The site on this target, invasion associated locus B from Rhodobacterales, posed a mixed chemical problem. Its strands presented aromatic and aliphatic side chains, while the neighbouring loops were rich in charged ones. A binder had to cover the greasy surface and also accommodate polar groups that are costly to take out of water.

Target sequence, possibly a single domain of the protein: MGLKSRLLALCLCLAAPAVAQAQDALWPVYVQDNPTRCWIVSTPTDTVASRDGQDVSDNISRDEVLLFVSFWPEDGRVGEISYTGGYQFAVGSTVSLVVGSLAVEMFTEGPMSWAGSPEDDARIIAAMRDGSEVVVTATSTRGTEVADTFNPQGFALAMDDAQVRCAP

Starting binder, a nanobody of 118 residues: QVQLQESGGGLVQAGGSLRLSCAGSGRMSSVLSMAWFRQAPGKEREFVSSILMGSGNAVYRDSVKGRFTIARDNAANAVYLQMNSLKPEDTAVYYCAALLLPDLERYWGQGTQVTVSS

The predicted pose of the binder on its target:
Amino acid sequence: MGLKSRLLALCLCLAAPAVAQAQDALWPVYVQDNPTRCWIVSTPTDTVASRDGQDVSDNISRDEVLLFVSFWPEDGRVGEISYTGGYQFAVGSTVSLVVGSLAVEMFTEGPMSWAGSPEDDARIIAAMRDGSEVVVTATSTRGTEVADTFNPQGFALAMDDAQVRCAP
Amino acid sequence: QVQLQESGGGLVQAGGSLRLSCAGSGRMSSVLSMAWFRQAPGKEREFVSSILMGSGNAVYRDSVKGRFTIARDNAANAVYLQMNSLKPEDTAVYYCAALLLPDLERYWGQGTQVTVSS
């Protein structure tokens, strides 16, 4: 006896192409021409701030907080890490970037910081490609210590895209 | 080289809602992020929320998380701030700002007043 079945129904069709994939876009790629420049950029997924041992995370004044990898192939700079905490760093201070087992001390000027060598840039990038979370810790001119956490999900794909678009 | 115009401010009772809008013009294709800041009388301007225009990722100051939502409309060159559960402490002039590539130059709107009465 034939079975019934044809059901079915189920429609799954979800063509769900998904996607928009907005969750996977934590590291958008930006490209400009003439001259050619690329950036990949993210914002923190968590922030903790303290002053004199007290949690002041809701009482800090800051602008946008960004972690970048920048590509300026016509200047020979491909894969340069920089970070802004959205506030002025304490004079004479450095920024601590920890990713996996790697710790890098970054130089500061005003609200911006840099790893200071291509070798450190490359080590940070490699650790982020491997999926390690980044924690960046710095101190403001007001003595507030701030730690920003960045999620590396999607970073490797964004790096691949930027390296192709901004190849030398 | 962008111009920003805020709207949607006003007077509202505590617990109420407002939706701020910021319309941009000019070199909007160079905008990396849009943000809302606010300044109460006698206080420093403070960050409220930002959104990356390329991805829609948003960041909020802790005191507004869960109450405020930033959204973008790239077709209209606009961002919005939906403000729910408003408190008297939210009373301020709210400014829209744009951060532009490549030099991270910031442009400001003129501000819109939000007043929350108890």

Residues were numbered sequentially along each chain, with no antibody scheme. Every structure and binding change described here came from a model's prediction of each variant's interface, and none was measured.

At the start, the binder's CDR1 and CDR3 lay against the target's Y30, W39, V41 and F68, and CDR2 rested on the target's P28 and T43. CDR3 and the framework also reached the loop carrying the target's D58, D63 and E64. Each mutant was made from, and compared with, the best design up to that point, called the template.

## Mutant 1: R106K

The binder's R106, in CDR3, packed against the target's D63 and formed salt bridges with D63 and E64. Introducing R106K raised the predicted affinity for the target, and this mutant became the template.

Lysine kept the salt bridges but not the packing on D63, and the binder's S33 lost its hydrogen bond to the target's E64. These contacts did not explain the gain, though they suggested that arginine's broad guanidinium group was dispensable here.

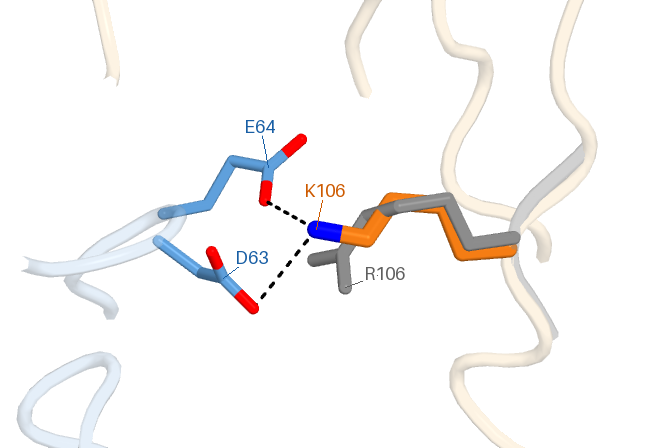
R106K beside the target's D63 and E64, with the old side chain in gray, the new one in orange and target residues in blue. These views use one predicted model apiece and draw its polar contacts as dashes; a bond that most other predictions lack is treated as absent in the text.

## Mutant 2: N57S

The binder's N57, in CDR2, only grazed the target's A25 and L26. Under N57S, predicted affinity held about steady, and the template was unchanged.

The shorter serine made a hydrogen bond to the backbone of A25. Such a bond at the rim of an interface may simply replace one to water, which would leave little net gain.

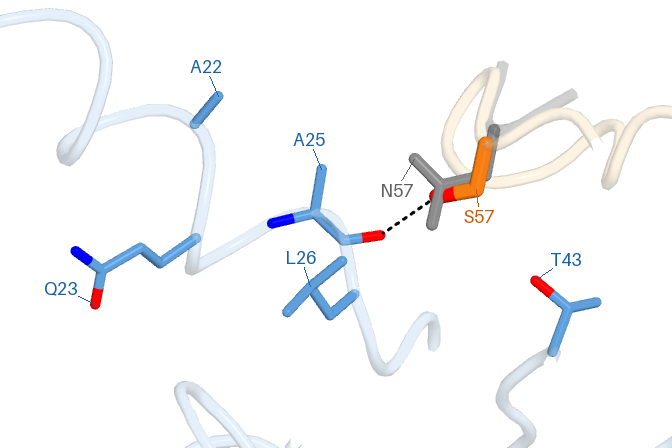
N57S with the target's A22, Q23, A25, L26 and T43.

## Mutant 3: L104Y

In CDR3, the binder's L104 sat against the target's F68 and M112. L104Y pushed predicted binding sharply downward and was not kept.

The model could not place this mutant on the target with confidence, so it offered no reliable contacts. Tyrosine is longer and more rigid than leucine and ends in a hydroxyl, and it may have been a poor match for this nonpolar patch in either shape or polarity.

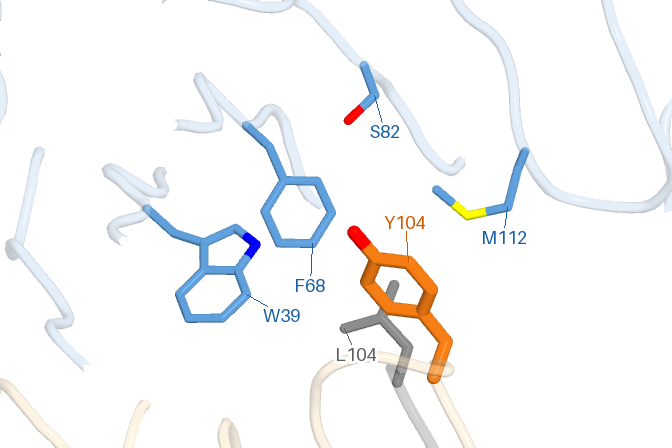
L104Y with the target's W39, F68, S82 and M112.

## Mutant 4: L101D

The binder's L101, also in CDR3, packed on the aromatic rings of the target's Y30 and W39. For the L101D variant, the computed affinity declined, and the template kept its leucine.

Aspartate still touched W39 but lost Y30. Elsewhere in the loop, P102 gained contact with the target's F68, and L104 with the target's T84 and P111. Those additions did not make up the difference, probably because a short, charged side chain covered the rings poorly and was costly to desolvate.

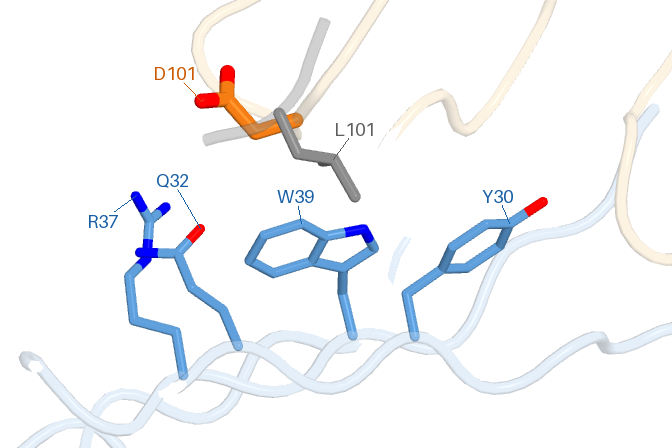
L101D with the target's Y30, Q32, R37 and W39.

## Mutant 5: L104N

This mutation put asparagine in place of the CDR3 leucine that lay on the target's F68 and M112. The computed result for L104N was much weaker binding, and it was set aside.

No dependable binding pose emerged. Asparagine is close to leucine in size, so excess bulk could not account for both mutants at this position. Both did bring a polar group to a phenylalanine and a methionine, which suggested a preference for a wholly nonpolar side chain.

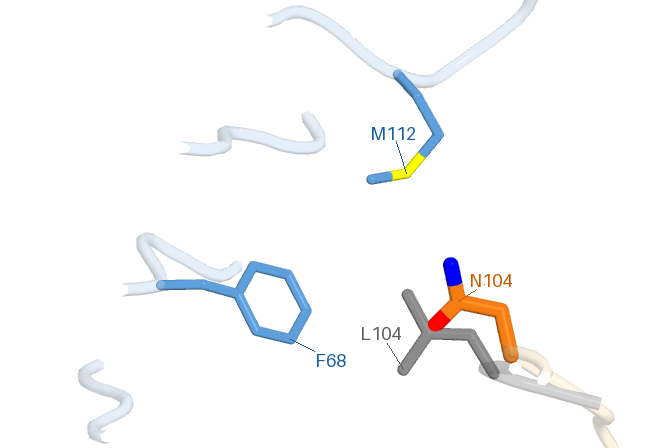
L104N with the target's F68 and M112.

## Mutant 6: K106Y

The template's K106 paired its positive charge with the target's D63 and E64. Introducing K106Y raised the predicted affinity by a large margin, and the tyrosine was carried forward in the new template.

Y106 packed on both acidic residues and hydrogen bonded to the side chain and backbone of E64. The binder's S33 regained its hydrogen bond to E64, and packing on that glutamate passed from the binder's F37 and L99 to F47 and S50.

Exposed salt bridges often contribute little, because water already solvates the charges well. A rigid ring that offered both a packing surface and a hydroxyl probably fitted this loop better than either flexible cation had.

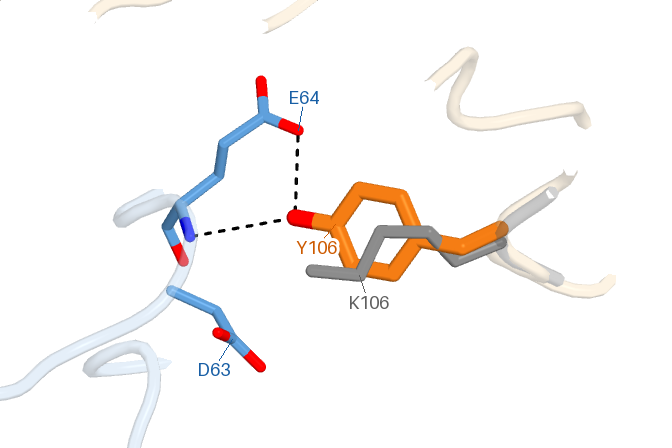
K106Y with the target's D63 and E64.

## Mutant 7: M53W

The binder's M53, in CDR2, made only glancing contact with the target's Y30. Under M53W, the modelled affinity stayed about the same, and the template retained methionine.

W53 made a backbone hydrogen bond to Y30, an interaction that needs no indole ring. The large side chain gained no packing on the target, so it was probably tolerated without contributing much.

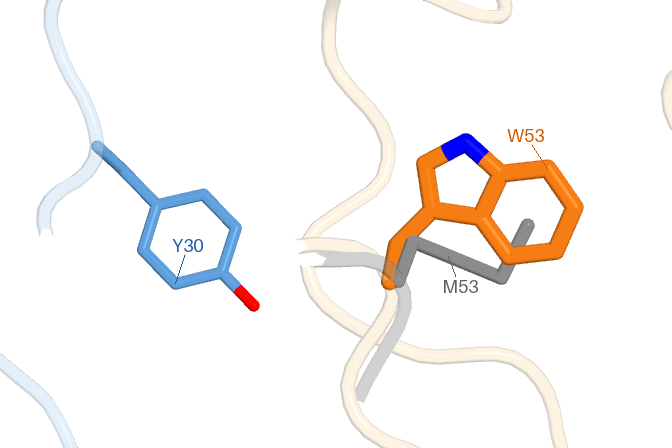
M53W with the target's Y30.

## Mutant 8: L101F

In the current template, the binder's L101 packed on the target's Y30 and W39 and made a backbone hydrogen bond to Q32. L101F drove predicted binding steeply downward and was dropped.

Phenylalanine still packed on both rings, but the bond to Q32 disappeared. The binder's L32 also came off the target's F68, and its F47 came off E64. Hydrophobicity alone was apparently insufficient, and the larger, flat ring may have disturbed how the rest of the binder was seated.

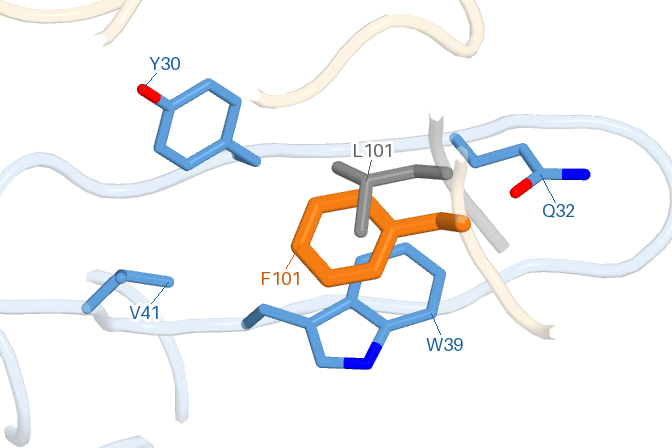
L101F with the target's Y30, Q32, W39 and V41.

## Mutant 9: L101Q

Glutamine replaced the same CDR3 leucine, which touched the target's Y30, Q32 and W39. For the L101Q variant, predicted affinity declined severely, leaving the template as it was.

The arrangement of the complex became too uncertain to interpret. A polar amide was presumably a poor cover for the aromatic rings. Together with aspartate and phenylalanine, it suggested that this position depended on both leucine's shape and its nonpolar character.

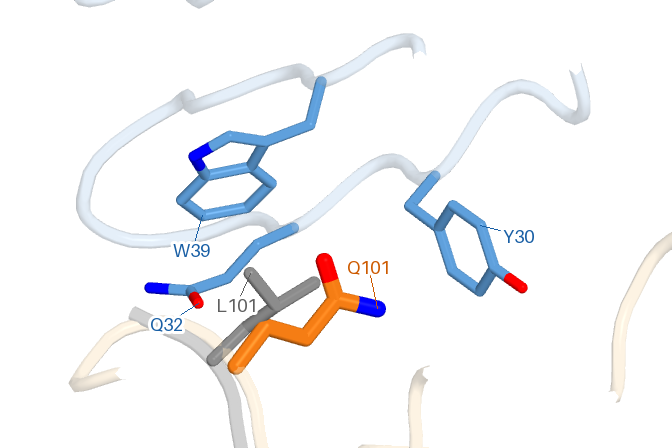
L101Q with the target's Y30, Q32 and W39.

## Mutant 10: L52T

The binder's L52, in CDR2, rested on the target's P28 and T43. Binding was computed to be far weaker with L52T, and the mutation was not adopted.

The model found no convincing placement for this mutant. Threonine is shorter, branches next to the backbone and carries a hydroxyl, so it probably could not supply the nonpolar contact that leucine had made.

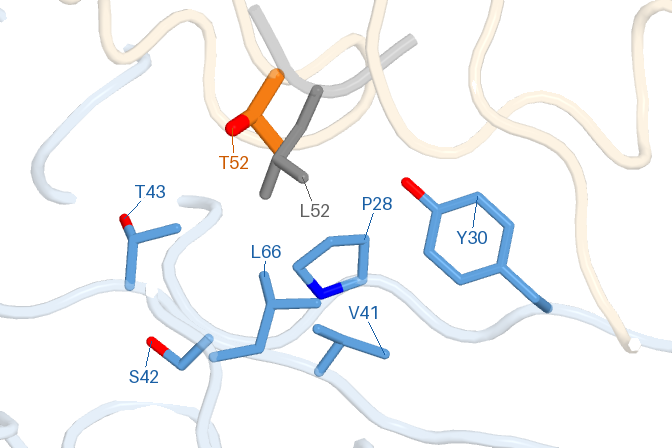
L52T with the target's P28, Y30, V41, S42, T43 and L66.

## Mutant 11: L101D

Aspartate was tried again at binder position 101, now in the template carrying Y106, where leucine packed on the target's Y30 and W39 and bonded through its backbone to Q32. Introducing L101D lowered the predicted affinity, and it was again discarded.

D101 kept only the W39 contact. The binder's F47, P102 and L104 gained packing on the target's D63, F68 and T84, respectively. However, its L32 left V41, L104 left F68, and E44 lost a salt bridge to the target's R142.

Losing Y30 in both templates supported the idea that aspartate covered this site poorly. The contacts did not explain why it cost less than glutamine.

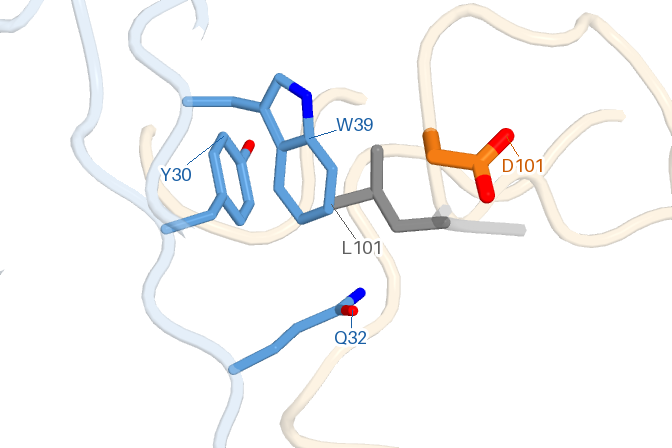
L101D with the target's Y30, Q32 and W39.

## Mutant 12: L99T

The binder's L99, near the start of CDR3, lay only lightly against the target's E64 and L66. Under L99T, predicted affinity went down a long way, and the leucine stayed.

No trustworthy pose was obtained, and the sparse original contacts did not account for so large a loss. L99 may have supported the conformation of CDR3, which carried L101, L104 and Y106.

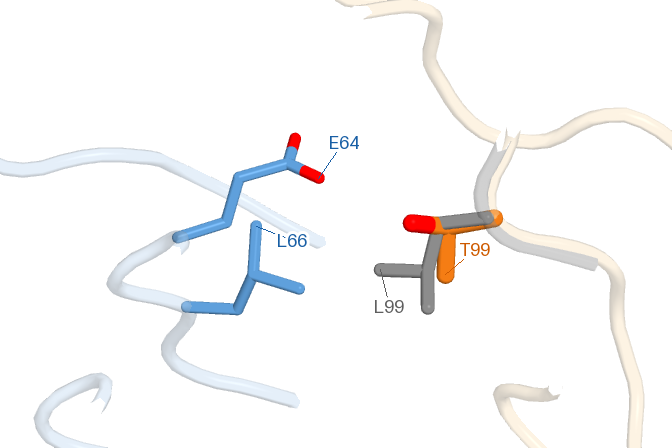
L99T, laid onto the template's pose, with the target's E64 and L66.

## Mutant 13: P102R

In CDR3, the binder's P102 packed on the target's W39. P102R pushed modelled binding far downward and was not retained.

The prediction left the binder's position unresolved. Proline both restrains a loop and presents a compact nonpolar ring to tryptophan. Arginine would have removed both features while bringing a positive charge near the target's R37, and any of these effects could have contributed.

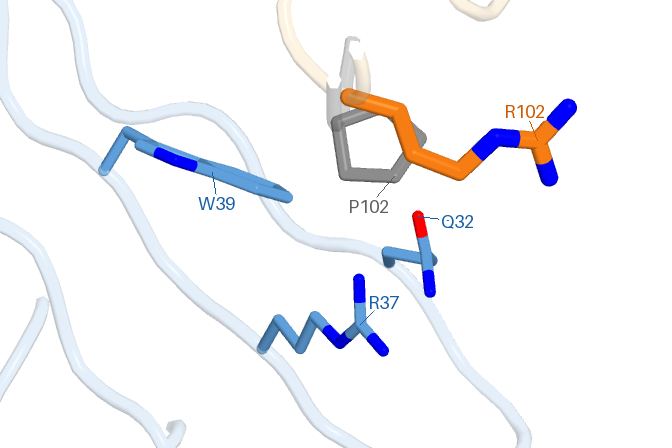
P102R with the target's Q32, R37 and W39.

## Mutant 14: G54N

The binder's G54, in CDR2, made a backbone hydrogen bond to the target's Y30. For the G54N variant, the predicted affinity improved, and it became the template.

N54 preserved that bond, packed on Y30 and added a hydrogen bond to the backbone of the target's V29. The binder's M53 also gained a backbone hydrogen bond to Y30, while its L32 lost contact with V41. Asparagine tolerates many of the turn conformations that glycine adopts, so it probably kept the loop's shape while engaging more of the target's strand.

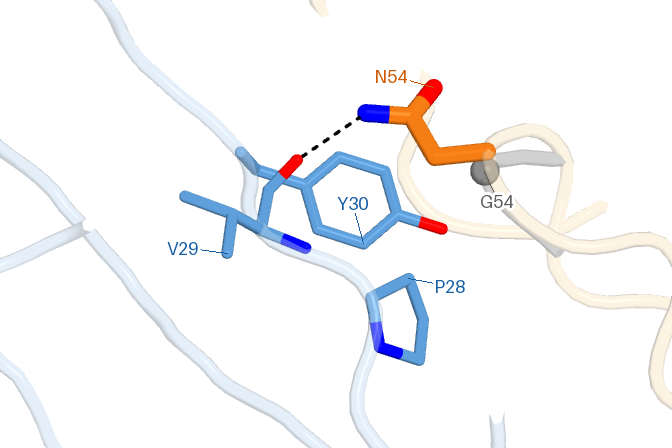
G54N with the target's P28, V29 and Y30.

## Mutant 15: L32P

The binder's L32, in CDR1, packed on the target's Y30, L66 and F68 and made a backbone hydrogen bond to Y30. The calculation for L32P gave much weaker binding, so the template did not change.

Proline kept its interactions with Y30 but no longer reached L66 or F68. The binder's L101 lost the target's Y30 and Q32 and moved onto F68, and the salt bridge from the binder's E44 to R142 broke. New packing by the binder's S30 on Q32 and F47 on D63 did not compensate. Leucine's reach across the hydrophobic patch had probably helped hold CDR3 in position too.

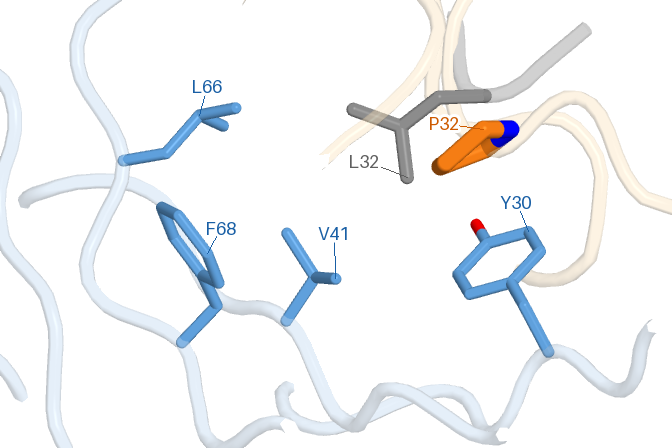
L32P with the target's Y30, V41, L66 and F68.

## Mutant 16: L52E

Glutamate replaced the CDR2 leucine that packed on the target's P28 and T43. Introducing L52E greatly lowered the predicted affinity, and the mutation was left out.

The bound pose could not be established with confidence. Glutamate had the length that threonine lacked, but would have placed a carboxylate near the target's P28, V41 and L66. Both results were consistent with a need for nonpolar bulk here.

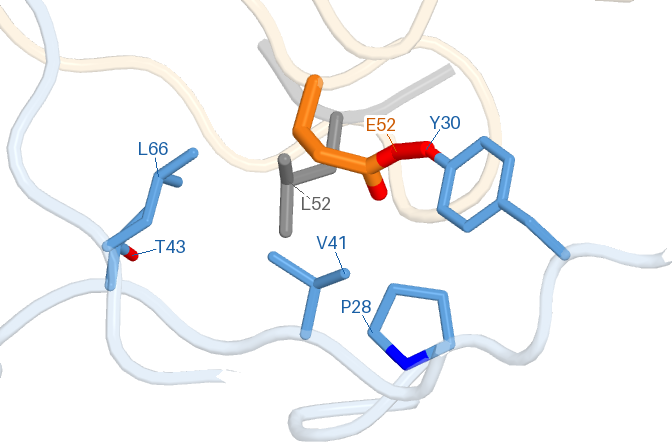
L52E with the target's P28, Y30, V41, T43 and L66.

## The resulting design and what the target favored

The best design overall was mutant 14, which differed from the start by G54N and R106Y, the latter reached by way of lysine. It was predicted to bind far better than the starting nanobody, with a confidently modelled interface.

Final sequence: QVQLQESGGGLVQAGGSLRLSCAGSGRMSSVLSMAWFRQAPGKEREFVSSILMNSGNAVYRDSVKGRFTIARDNAANAVYLQMNSLKPEDTAVYYCAALLLPDLEYYWGQGTQVTVSS

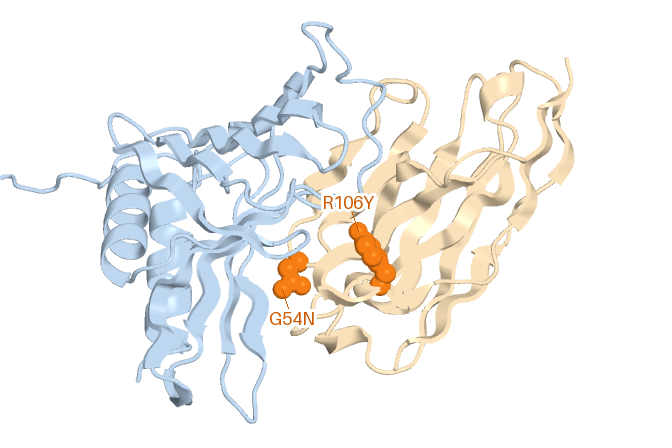
The final complex, with the target in pale blue, the binder in pale orange and the side chains that differ from the start as orange spheres.

The predictions favored a nonpolar core built from the binder's leucines: L32 on the target's Y30, L66 and F68, L52 on P28 and T43, L101 on Y30 and W39, and L104 on F68 and M112. They also favored keeping the binder's P102 against W39, and L99 despite its light contact. They argued against polar or charged groups at 52, 99, 101, 102 and 104, aromatic rings at 101 and 104, and proline at 32.

The predicted gains lay beside that core. The target's acidic D63 and E64 were best served by a tyrosine at binder position 106, which combined packing with hydrogen bonding and outperformed both positive residues. The strand at the target's V29 and Y30 favored a small amide at 54 that could bond to its backbone. Binder positions 53 and 57 each accepted the substitution tried, with no clear predicted benefit.